The target is a bacterial toxin of the HicA family, part of a type II toxin-antitoxin system. The site on it is formed mainly by two helical stretches and their neighbouring loops, and it mixes nonpolar side chains with charged ones. The binder is a nanobody. Every structure and outcome described here is a computed prediction, not an experimental measurement.

Target sequence: MSELPSVNPEACIKALQRAGFYVARQKGSHVQMRRDSPPPARTVPVPVSRKPLPRGTLRAILKLAGLTVEEFLELLK

Starting nanobody: QLQLVESGGGLVQAGGSMRLSCAASRNIANYTFGWHRQAPGKQRELVAKILFLYLRYADSVKGRFTISRDNTKNTVYLQMNSLKVEDTAVYYCAARRIGGALAYWGQGTQVTVSS

Modelled complex:
């Protein structure tokens, strides 16, 4: 059951940091998150706004990060 | 296929310490790990989990047990301090590839805590 909650950008960034990503830079309205290892190296843009991330955007973030929904939910706890 | 072998179990007095090891058959950088335990007549329960920098512990072991990993040795550890008789169980190492669904299990190591 792949149910994604409503998640604000700050919570998403924190979950990604727990998965070994770090903030590499901010580019306009996006924070660029990077993880150098394990391979493959990954870069994931996260929109920065006051609103929760759209579900489609969050799904794209998780795909780029190589995370399942279940792993992401664990990282939000 | 990932193979996991637990070691380090045995008999220990209450209040003592013990370290369990889980040796993996190949590089572990792309895997998450957990320790589970099963006491006689009870359901297997999660004890500790490590996902990258994220650590989670069962409430019954918080402050007493520490999970860690050494990717250079392909080994995951469970440091158990202030052991109680209630910690007596078979301890299992479990792994899952990041992004994947399949879990791999070791055969377990017995930990017996005597009063």
């Amino acid at each position: 059951m792949s149910e994604l909650p409503s998640v604000n950008p700050e919570a998403c960034i924190k979950a990604l940091q727990r998965a070994g990503f770090y903030v590499a830079r901010q580019k306009g309205s996006h924070v660029q998150m990077r993880r150098d290892s394990p391979p493959p190296a990954r870069t994931v843009p996260v929109p920065v706004s006051r609103k929760p991330l759209p579900r489609g955007t969050l799904r794209a973030i998780l795909k780029l990060a190589g995370l399942t929904v279940e792993e992401f939910l664990e990282l939000l706890k | 296929q990932l193979q996991l072998v637990e070691s380090g179990g045995g008999l220990v007095q209450a209040g003592g310490s013990m370290r369990l090891s889980c040796a993996a058959s190949r590089n572990i950088a792309n895997y998450t790990f957990g320790w589970h335990r099963q006491a006689p007549g009870k359901q297997r329960e999660l004890v500790a989990k490590i996902l990258f920098l994220y650590l989670r512990y069962a409430d019954s072991v918080k402050g007493r047990f520490t999970i860690s990993r050494d990717n250079t040795k392909n080994t995951v550890y469970l440091q158990m301090n202030s052991l109680k008789v209630e910690d007596t169980a078979v301890y299992y190492c479990a792994a899952r590839r990041i992004g994947g669904a399949l879990a791999y299990w070791g055969q377990g190591t017995q930990v017996t805590v005597s009063s």

Residues are numbered sequentially along each chain, not by an antibody scheme, and belong to the nanobody unless marked as the target's. At the start, CDR2 makes most of the contacts, joined by Asn30 in CDR1 and Gly99 in CDR3. Each mutant is made from the working design, the best one so far, and compared with it.

The first mutant combines Phe52→Val and Arg56→Asn in CDR2, and predicted affinity falls. Phe52 rests against target Ala19 and Arg35, while Arg56 forms a salt bridge with target Glu74. Valine has less reach and asparagine has no charge, so either could cost a contact, but the mutant cannot be placed reliably on the target to check.

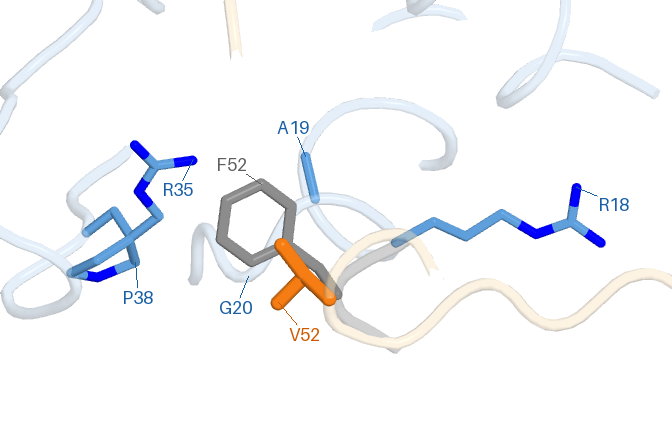
Phe52→Val near target Ala19, Arg35 and Pro38, with the old side chain in gray, the new one in orange and target residues in blue. Here and below, any dashes link polar atoms that lie close in one sampled model; the description keeps to bonds found in a majority of the models.

Ile98→Lys, in CDR3, ranks far worse. Ile98 only grazes target Gly66, Leu67 and Glu71. A lysine might be expected to pair with that glutamate, yet no dependable binding mode emerges. The position may need a compact nonpolar side chain, though its light contacts do not explain so large a loss.

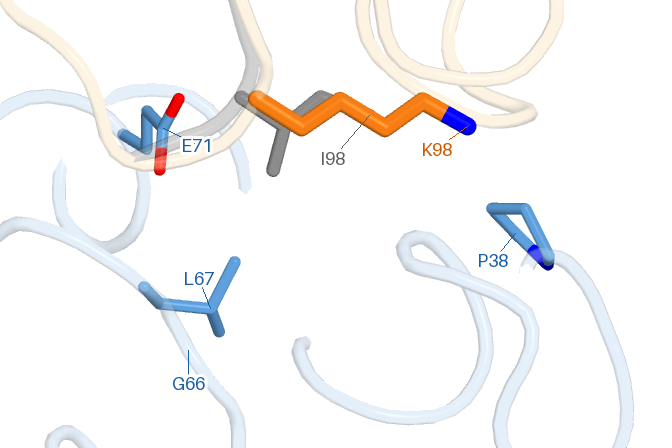
Ile98→Lys beside target Gly66, Leu67 and Glu71.

Asn30→Leu in CDR1 with Leu51→Tyr in CDR2 is predicted to weaken binding greatly. Asn30 lies against target Pro38 and Leu51 against target Leu75, while the contacts of their replacements are uncertain. A bulky ring could spoil the leucine-to-leucine fit, but the loss of the polar amide at position 30 may matter too.

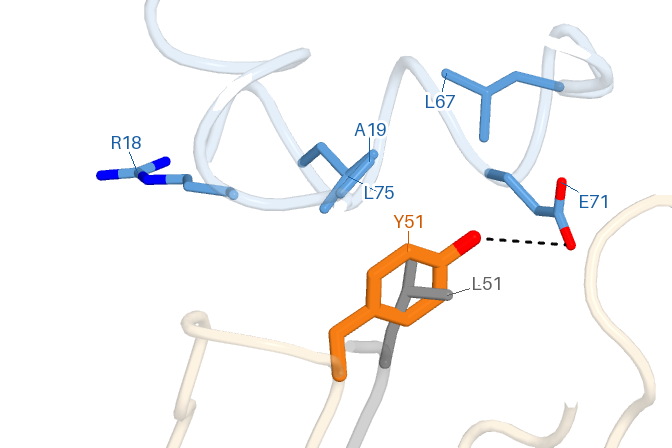
Leu51→Tyr with target Leu67, Glu71 and Leu75.

With Phe52→Leu alone, predicted affinity rises. Leucine keeps the contact with target Ala19 and settles against target Pro38, whereas phenylalanine leans on target Arg35. A smaller, flexible hydrophobic side chain plausibly fits better between the alanine and the proline. This mutant becomes the working design.

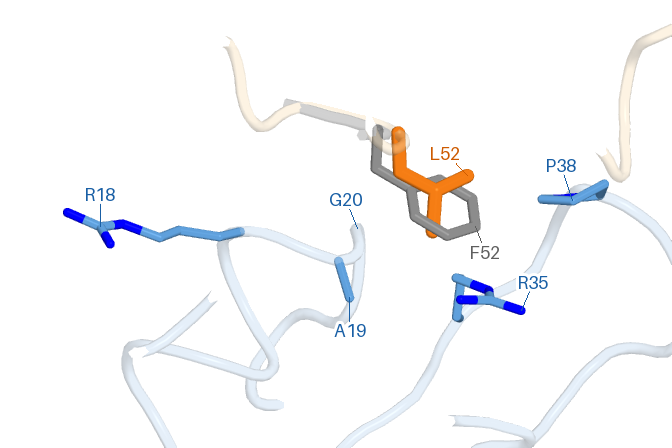
Phe52→Leu among target Ala19, Arg35 and Pro38.

Leu53→His and Tyr54→Trp, both in CDR2, together rank worse. Leu53 packs against target Arg18 and Gly20 and shares a backbone-to-backbone hydrogen bond with that arginine, but histidine holds no lasting contact. Tryptophan still covers target Arg18 and Leu75 while losing the tyrosine's packing and hydrogen bonds with target Glu74. Leu51 also shifts from target Leu75 to target Ala19. Both mutated positions give up contacts, so both may contribute.

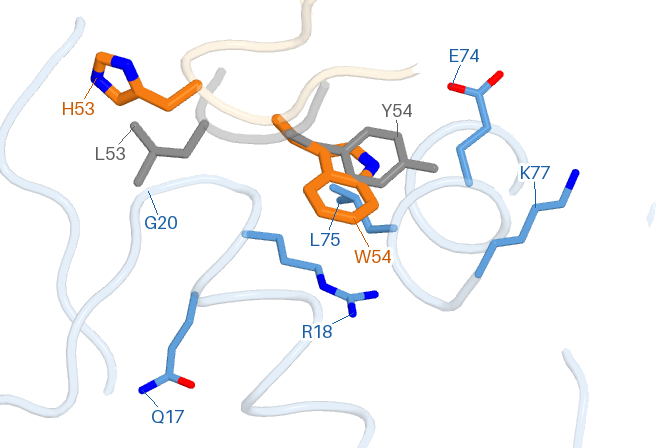
Tyr54→Trp and Leu53→His near target Arg18, Gly20, Glu74 and Leu75.

The next mutant carries Ala29→Val, Tyr54→Gly and Ala103→Asp, one in each CDR, and predicted affinity falls steeply. Ala29 just brushes target Pro38, and Ala103 has no regular partner. Glycine removes the ring that spans target Arg18, Glu74 and Leu75, a plausible source of harm, although three mutations and an unresolved complex leave the cause open.

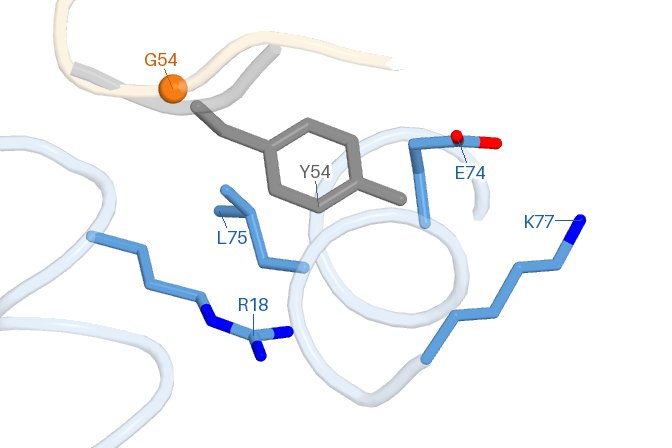
Tyr54→Gly, overlaid on the working design's pose, with target Arg18, Glu74 and Leu75.

Leu51→Trp with Gly99→Lys ranks much worse. Leu51 sits against target Glu71 and Leu75, and the backbone of Gly99 hydrogen-bonds to the same glutamate. The mutant has no trustworthy placement. Tryptophan may be too large for this helix surface, and a side chain at position 99 may hinder the close approach of CDR3.

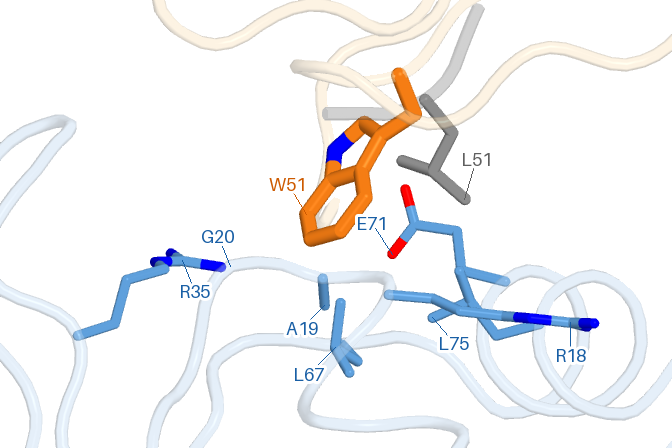
Leu51→Trp, overlaid on the working design's pose, near target Ala19, Glu71 and Leu75.

Lys49→His and Tyr54→His in CDR2, plus Ile98→Arg in CDR3, are predicted to weaken binding sharply. Lys49 makes a salt bridge with target Glu74, to which Tyr54 also hydrogen-bonds. Histidine is shorter than either and mostly neutral, so it probably serves that acid poorly. Arginine, like lysine before it, puts a charge in place of nonpolar Ile98. The new contacts cannot be assigned.

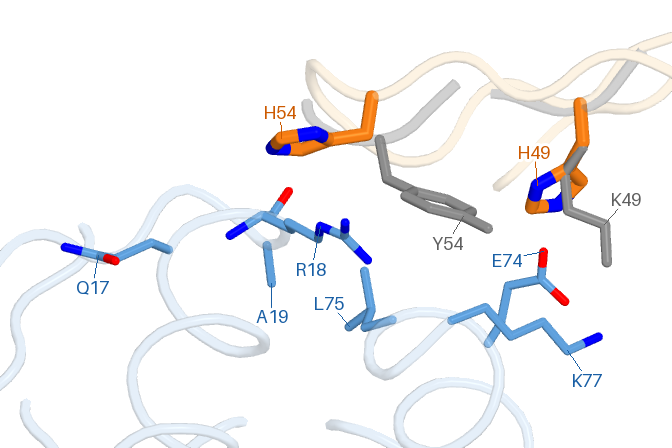
Tyr54→His and Lys49→His, overlaid on the working design's pose, with target Arg18, Glu74 and Leu75.

Ala29→Val in CDR1 with Leu55→Ile in CDR2 is predicted to strengthen binding. Valine turns a glancing touch on target Pro38 into real packing, while position 55 makes no steady contact before or after. Extra nonpolar surface against the proline ring is the visible gain, though isoleucine could help by shaping CDR2. Both mutations join Leu52 in the working design.

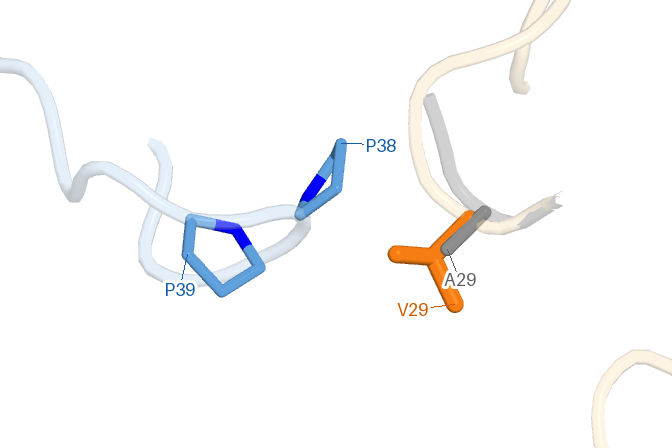
Ala29→Val beside target Pro38 and Pro39.

With Thr32→Arg in CDR1 and Gly100→Tyr in CDR3, predicted affinity falls a long way. Both original residues skim target Glu71, and Gly100 also skims target Thr68. No clear arrangement is found for the mutant. There may be too little room here for large side chains, even one whose charge complements the glutamate.

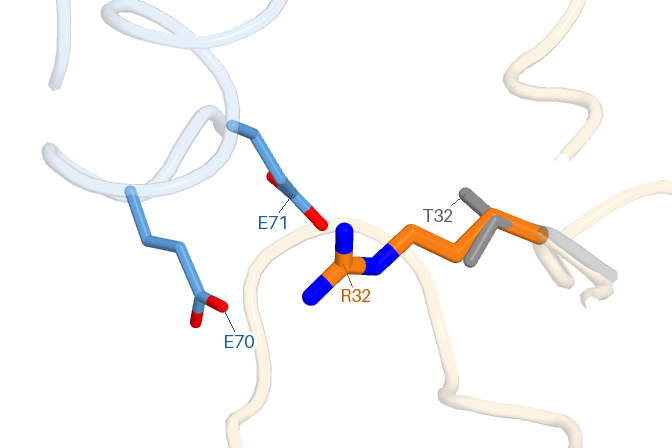
Thr32→Arg near target Glu70 and Glu71.

A mutant with Leu53→Ile, Tyr54→Arg and Gly99→Arg ranks far worse. It replaces residues that hydrogen-bond to target Arg18, Glu74 and Glu71, respectively, and its own binding mode is undetermined. An arginine at position 54 might be repelled by target Arg18, while the other mutations might disturb backbone hydrogen bonds.

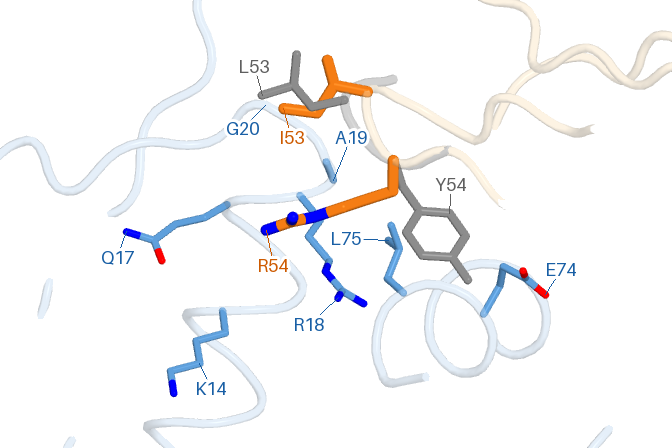
Tyr54→Arg and Leu53→Ile, overlaid on the working design's pose, with target Arg18, Gly20 and Glu74.

Leu53→Ala in CDR2 is paired with Leu102→Gln in CDR3, and predicted affinity falls. Alanine retains only a faint touch on target Arg18, losing the backbone hydrogen bond and the packing against target Gly20. Leu52 gains a contact with target Arg35, and position 102 has no stable partner either way. The Leu53 side chain may help hold its own backbone in bonding position.

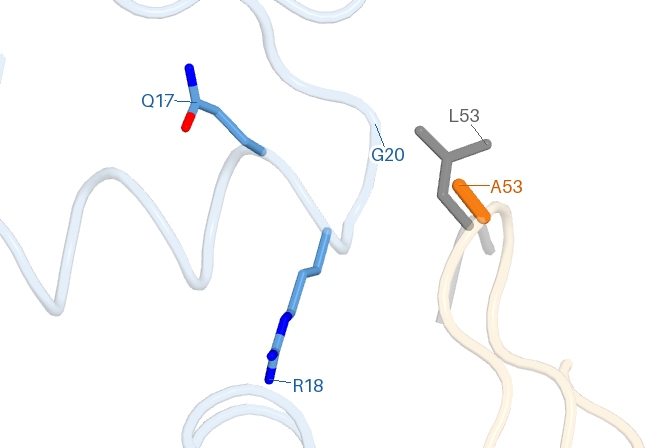
Leu53→Ala near target Gln17, Arg18 and Gly20.

Leu53→Ala with Ala101→Ser in CDR3 ranks worse. Here Ala53 keeps no persistent contact at all, and neither alanine nor serine at position 101 engages the target. The visible loss is again at target Arg18 and Gly20.

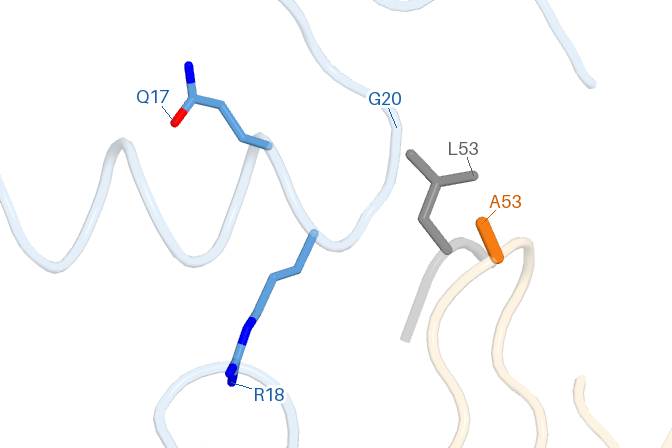
Leu53→Ala with target Gln17, Arg18 and Gly20.

Leu53→Ala with Arg97→Glu in CDR3 is predicted to weaken binding. Despite the charge reversal, position 97 stays in marginal contact with target Glu71, while Ala53 hardly reaches target Arg18. Similar results with three different partners point to the shortened side chain at position 53, although that mutation is not tested alone.

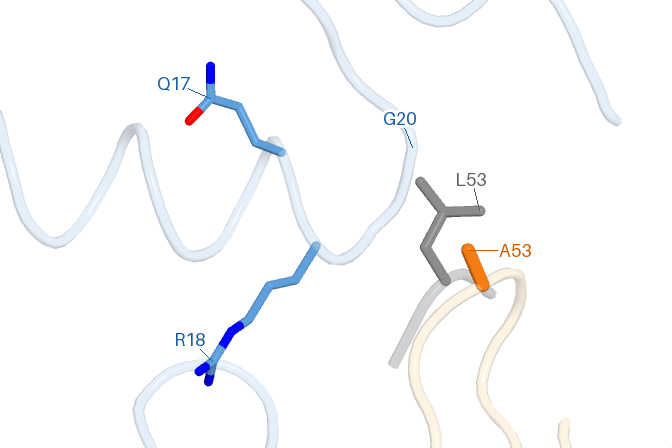
Leu53→Ala beside target Gln17, Arg18 and Gly20.

For Leu52→Gln, Arg56→Gly and Gly100→Lys together, predicted affinity falls heavily. The mutant puts a polar amide where leucine meets target Ala19 and Pro38, removes a salt bridge to target Glu74, and adds a long side chain near target Thr68 and Glu71. Any of these could hurt, and the modelled complex is too uncertain to separate them.

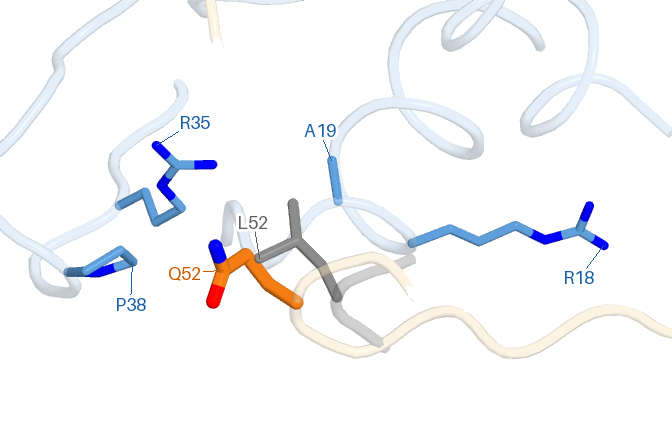
Leu52→Gln among target Ala19, Arg35 and Pro38.

Ile98→Tyr on its own ranks much worse. The isoleucine's light contacts with target Gly66, Leu67 and Glu71 give way to a complex with no well-defined geometry. Since an aromatic ring and a long charged chain each fare badly alone, the size and shape of isoleucine may matter, perhaps in supporting the CDR3 loop.

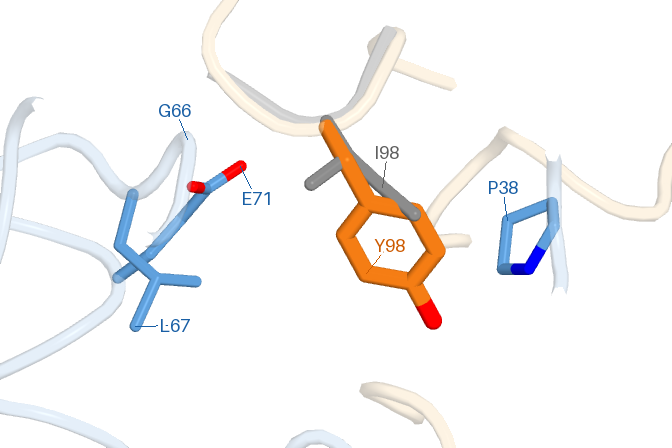
Ile98→Tyr beside target Gly66, Leu67 and Glu71.

Thr32→Ser in CDR1 comes with Ala101→Ser and Leu102→Gln in CDR3, and predicted affinity rises greatly. Position 32 gives up its slight touch on target Glu71, and none of the three new residues contacts the target consistently, so their contacts do not explain the gain. They may let the loops settle more favorably, but no single mutation can be credited. All three enter the working design.

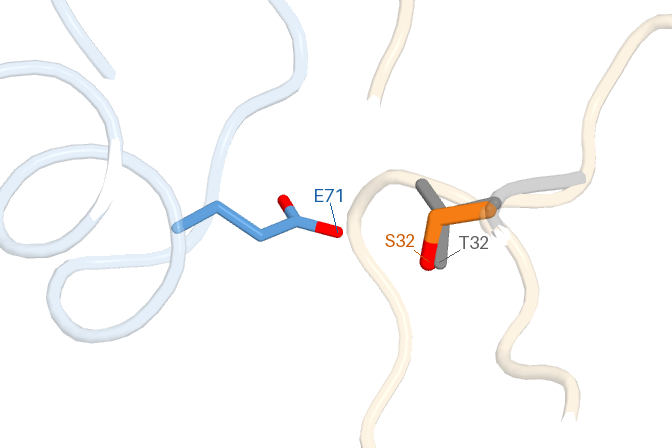
Thr32→Ser near target Glu71.

Asn30→Trp, Leu53→Tyr and Tyr54→His are jointly predicted to weaken binding severely. Trp30 keeps the asparagine's contacts with target Pro38 and the backbone of target Pro39, adding packing on the latter. Tyr53 preserves the leucine's contacts. His54, however, loses the hydrogen bonds to the side chain of target Glu74 and the backbone of target Arg18. The Lys49 salt bridge also disappears, and Leu52 leaves target Pro38. A thinner polar network around target Glu74 is a likely part of the cost.

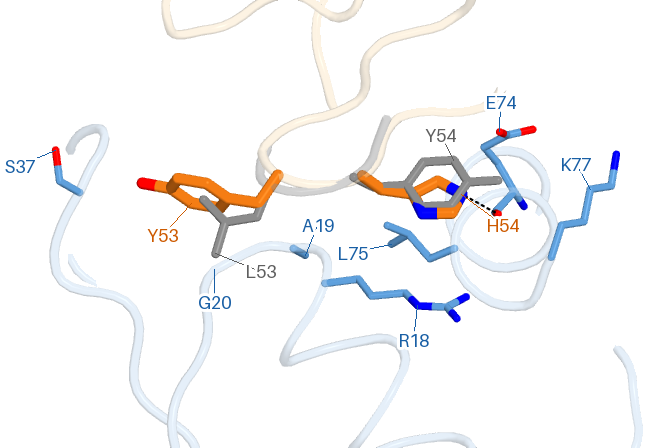
Tyr54→His and Leu53→Tyr with target Arg18, Gly20, Glu74 and Leu75.

Leu51→Ile with Arg56→Ile ranks far worse. Ile51 still meets target Glu71 but no longer target Leu75, and Ile56 cannot form the salt bridge with target Glu74. Tyr54 also lets go of its hydrogen bonds to that glutamate, bonding instead to target Arg18 and the backbone of target Lys77. Removing Arg56 relieves a close approach of like charges with target Lys77, but this apparently does not offset the losses.

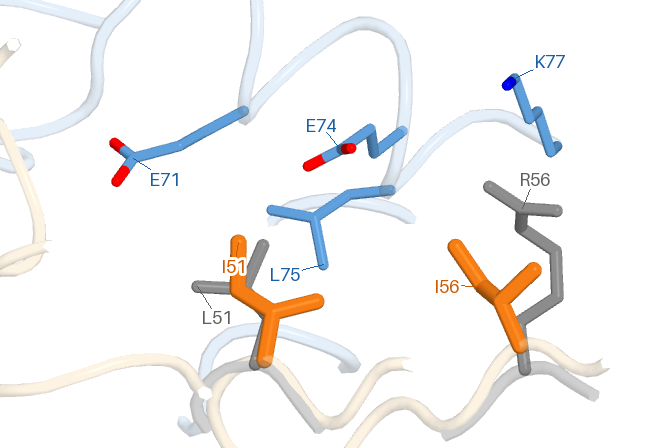
Leu51→Ile and Arg56→Ile near target Glu71, Glu74, Leu75 and Lys77.

The best design overall carries Ala29→Val, Thr32→Ser, Phe52→Leu, Leu55→Ile, Ala101→Ser and Leu102→Gln. It ranks far better than the starting nanobody, and its interface is predicted with confidence.

Final nanobody: QLQLVESGGGLVQAGGSMRLSCAASRNIVNYSFGWHRQAPGKQRELVAKILLLYIRYADSVKGRFTISRDNTKNTVYLQMNSLKVEDTAVYYCAARRIGGSQAYWGQGTQVTVSS

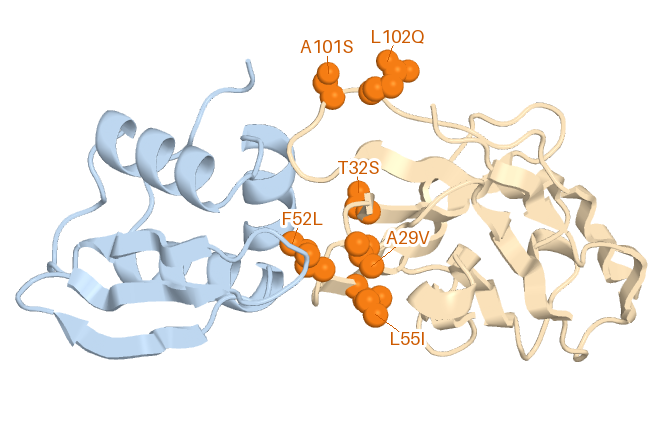
The final complex, with the target in pale blue, the nanobody in pale orange and the side chains that differ from the start as orange spheres.

Against this target, the predictions favor an interface carried by CDR2. Lys49 and Arg56 supply positive charges for target Glu74, and Tyr54 hydrogen-bonds to that acid while its ring covers target Arg18 and Leu75. Medium-sized hydrophobic side chains suit the positions between them: Leu51 against target Glu71 and Leu75, Leu52 among target Ala19, Arg35 and Pro38, and Leu53 over target Gly20 with its backbone bonded to target Arg18.

On the flanks, the favored design places Val29 and Asn30 against target Pro38, keeps a compact nonpolar Ile98, and uses the backbone of Gly99 to bond to target Glu71. The polar Ser32, Ser101 and Gln102 are favored as a set, without steady contacts of their own. The predictions argue against lysine or tyrosine at position 98. On the less direct evidence of combined mutations, they also argue against replacing Tyr54, trimming Leu53, removing either salt bridge, or adding bulk at positions 32, 51, 99 and 100.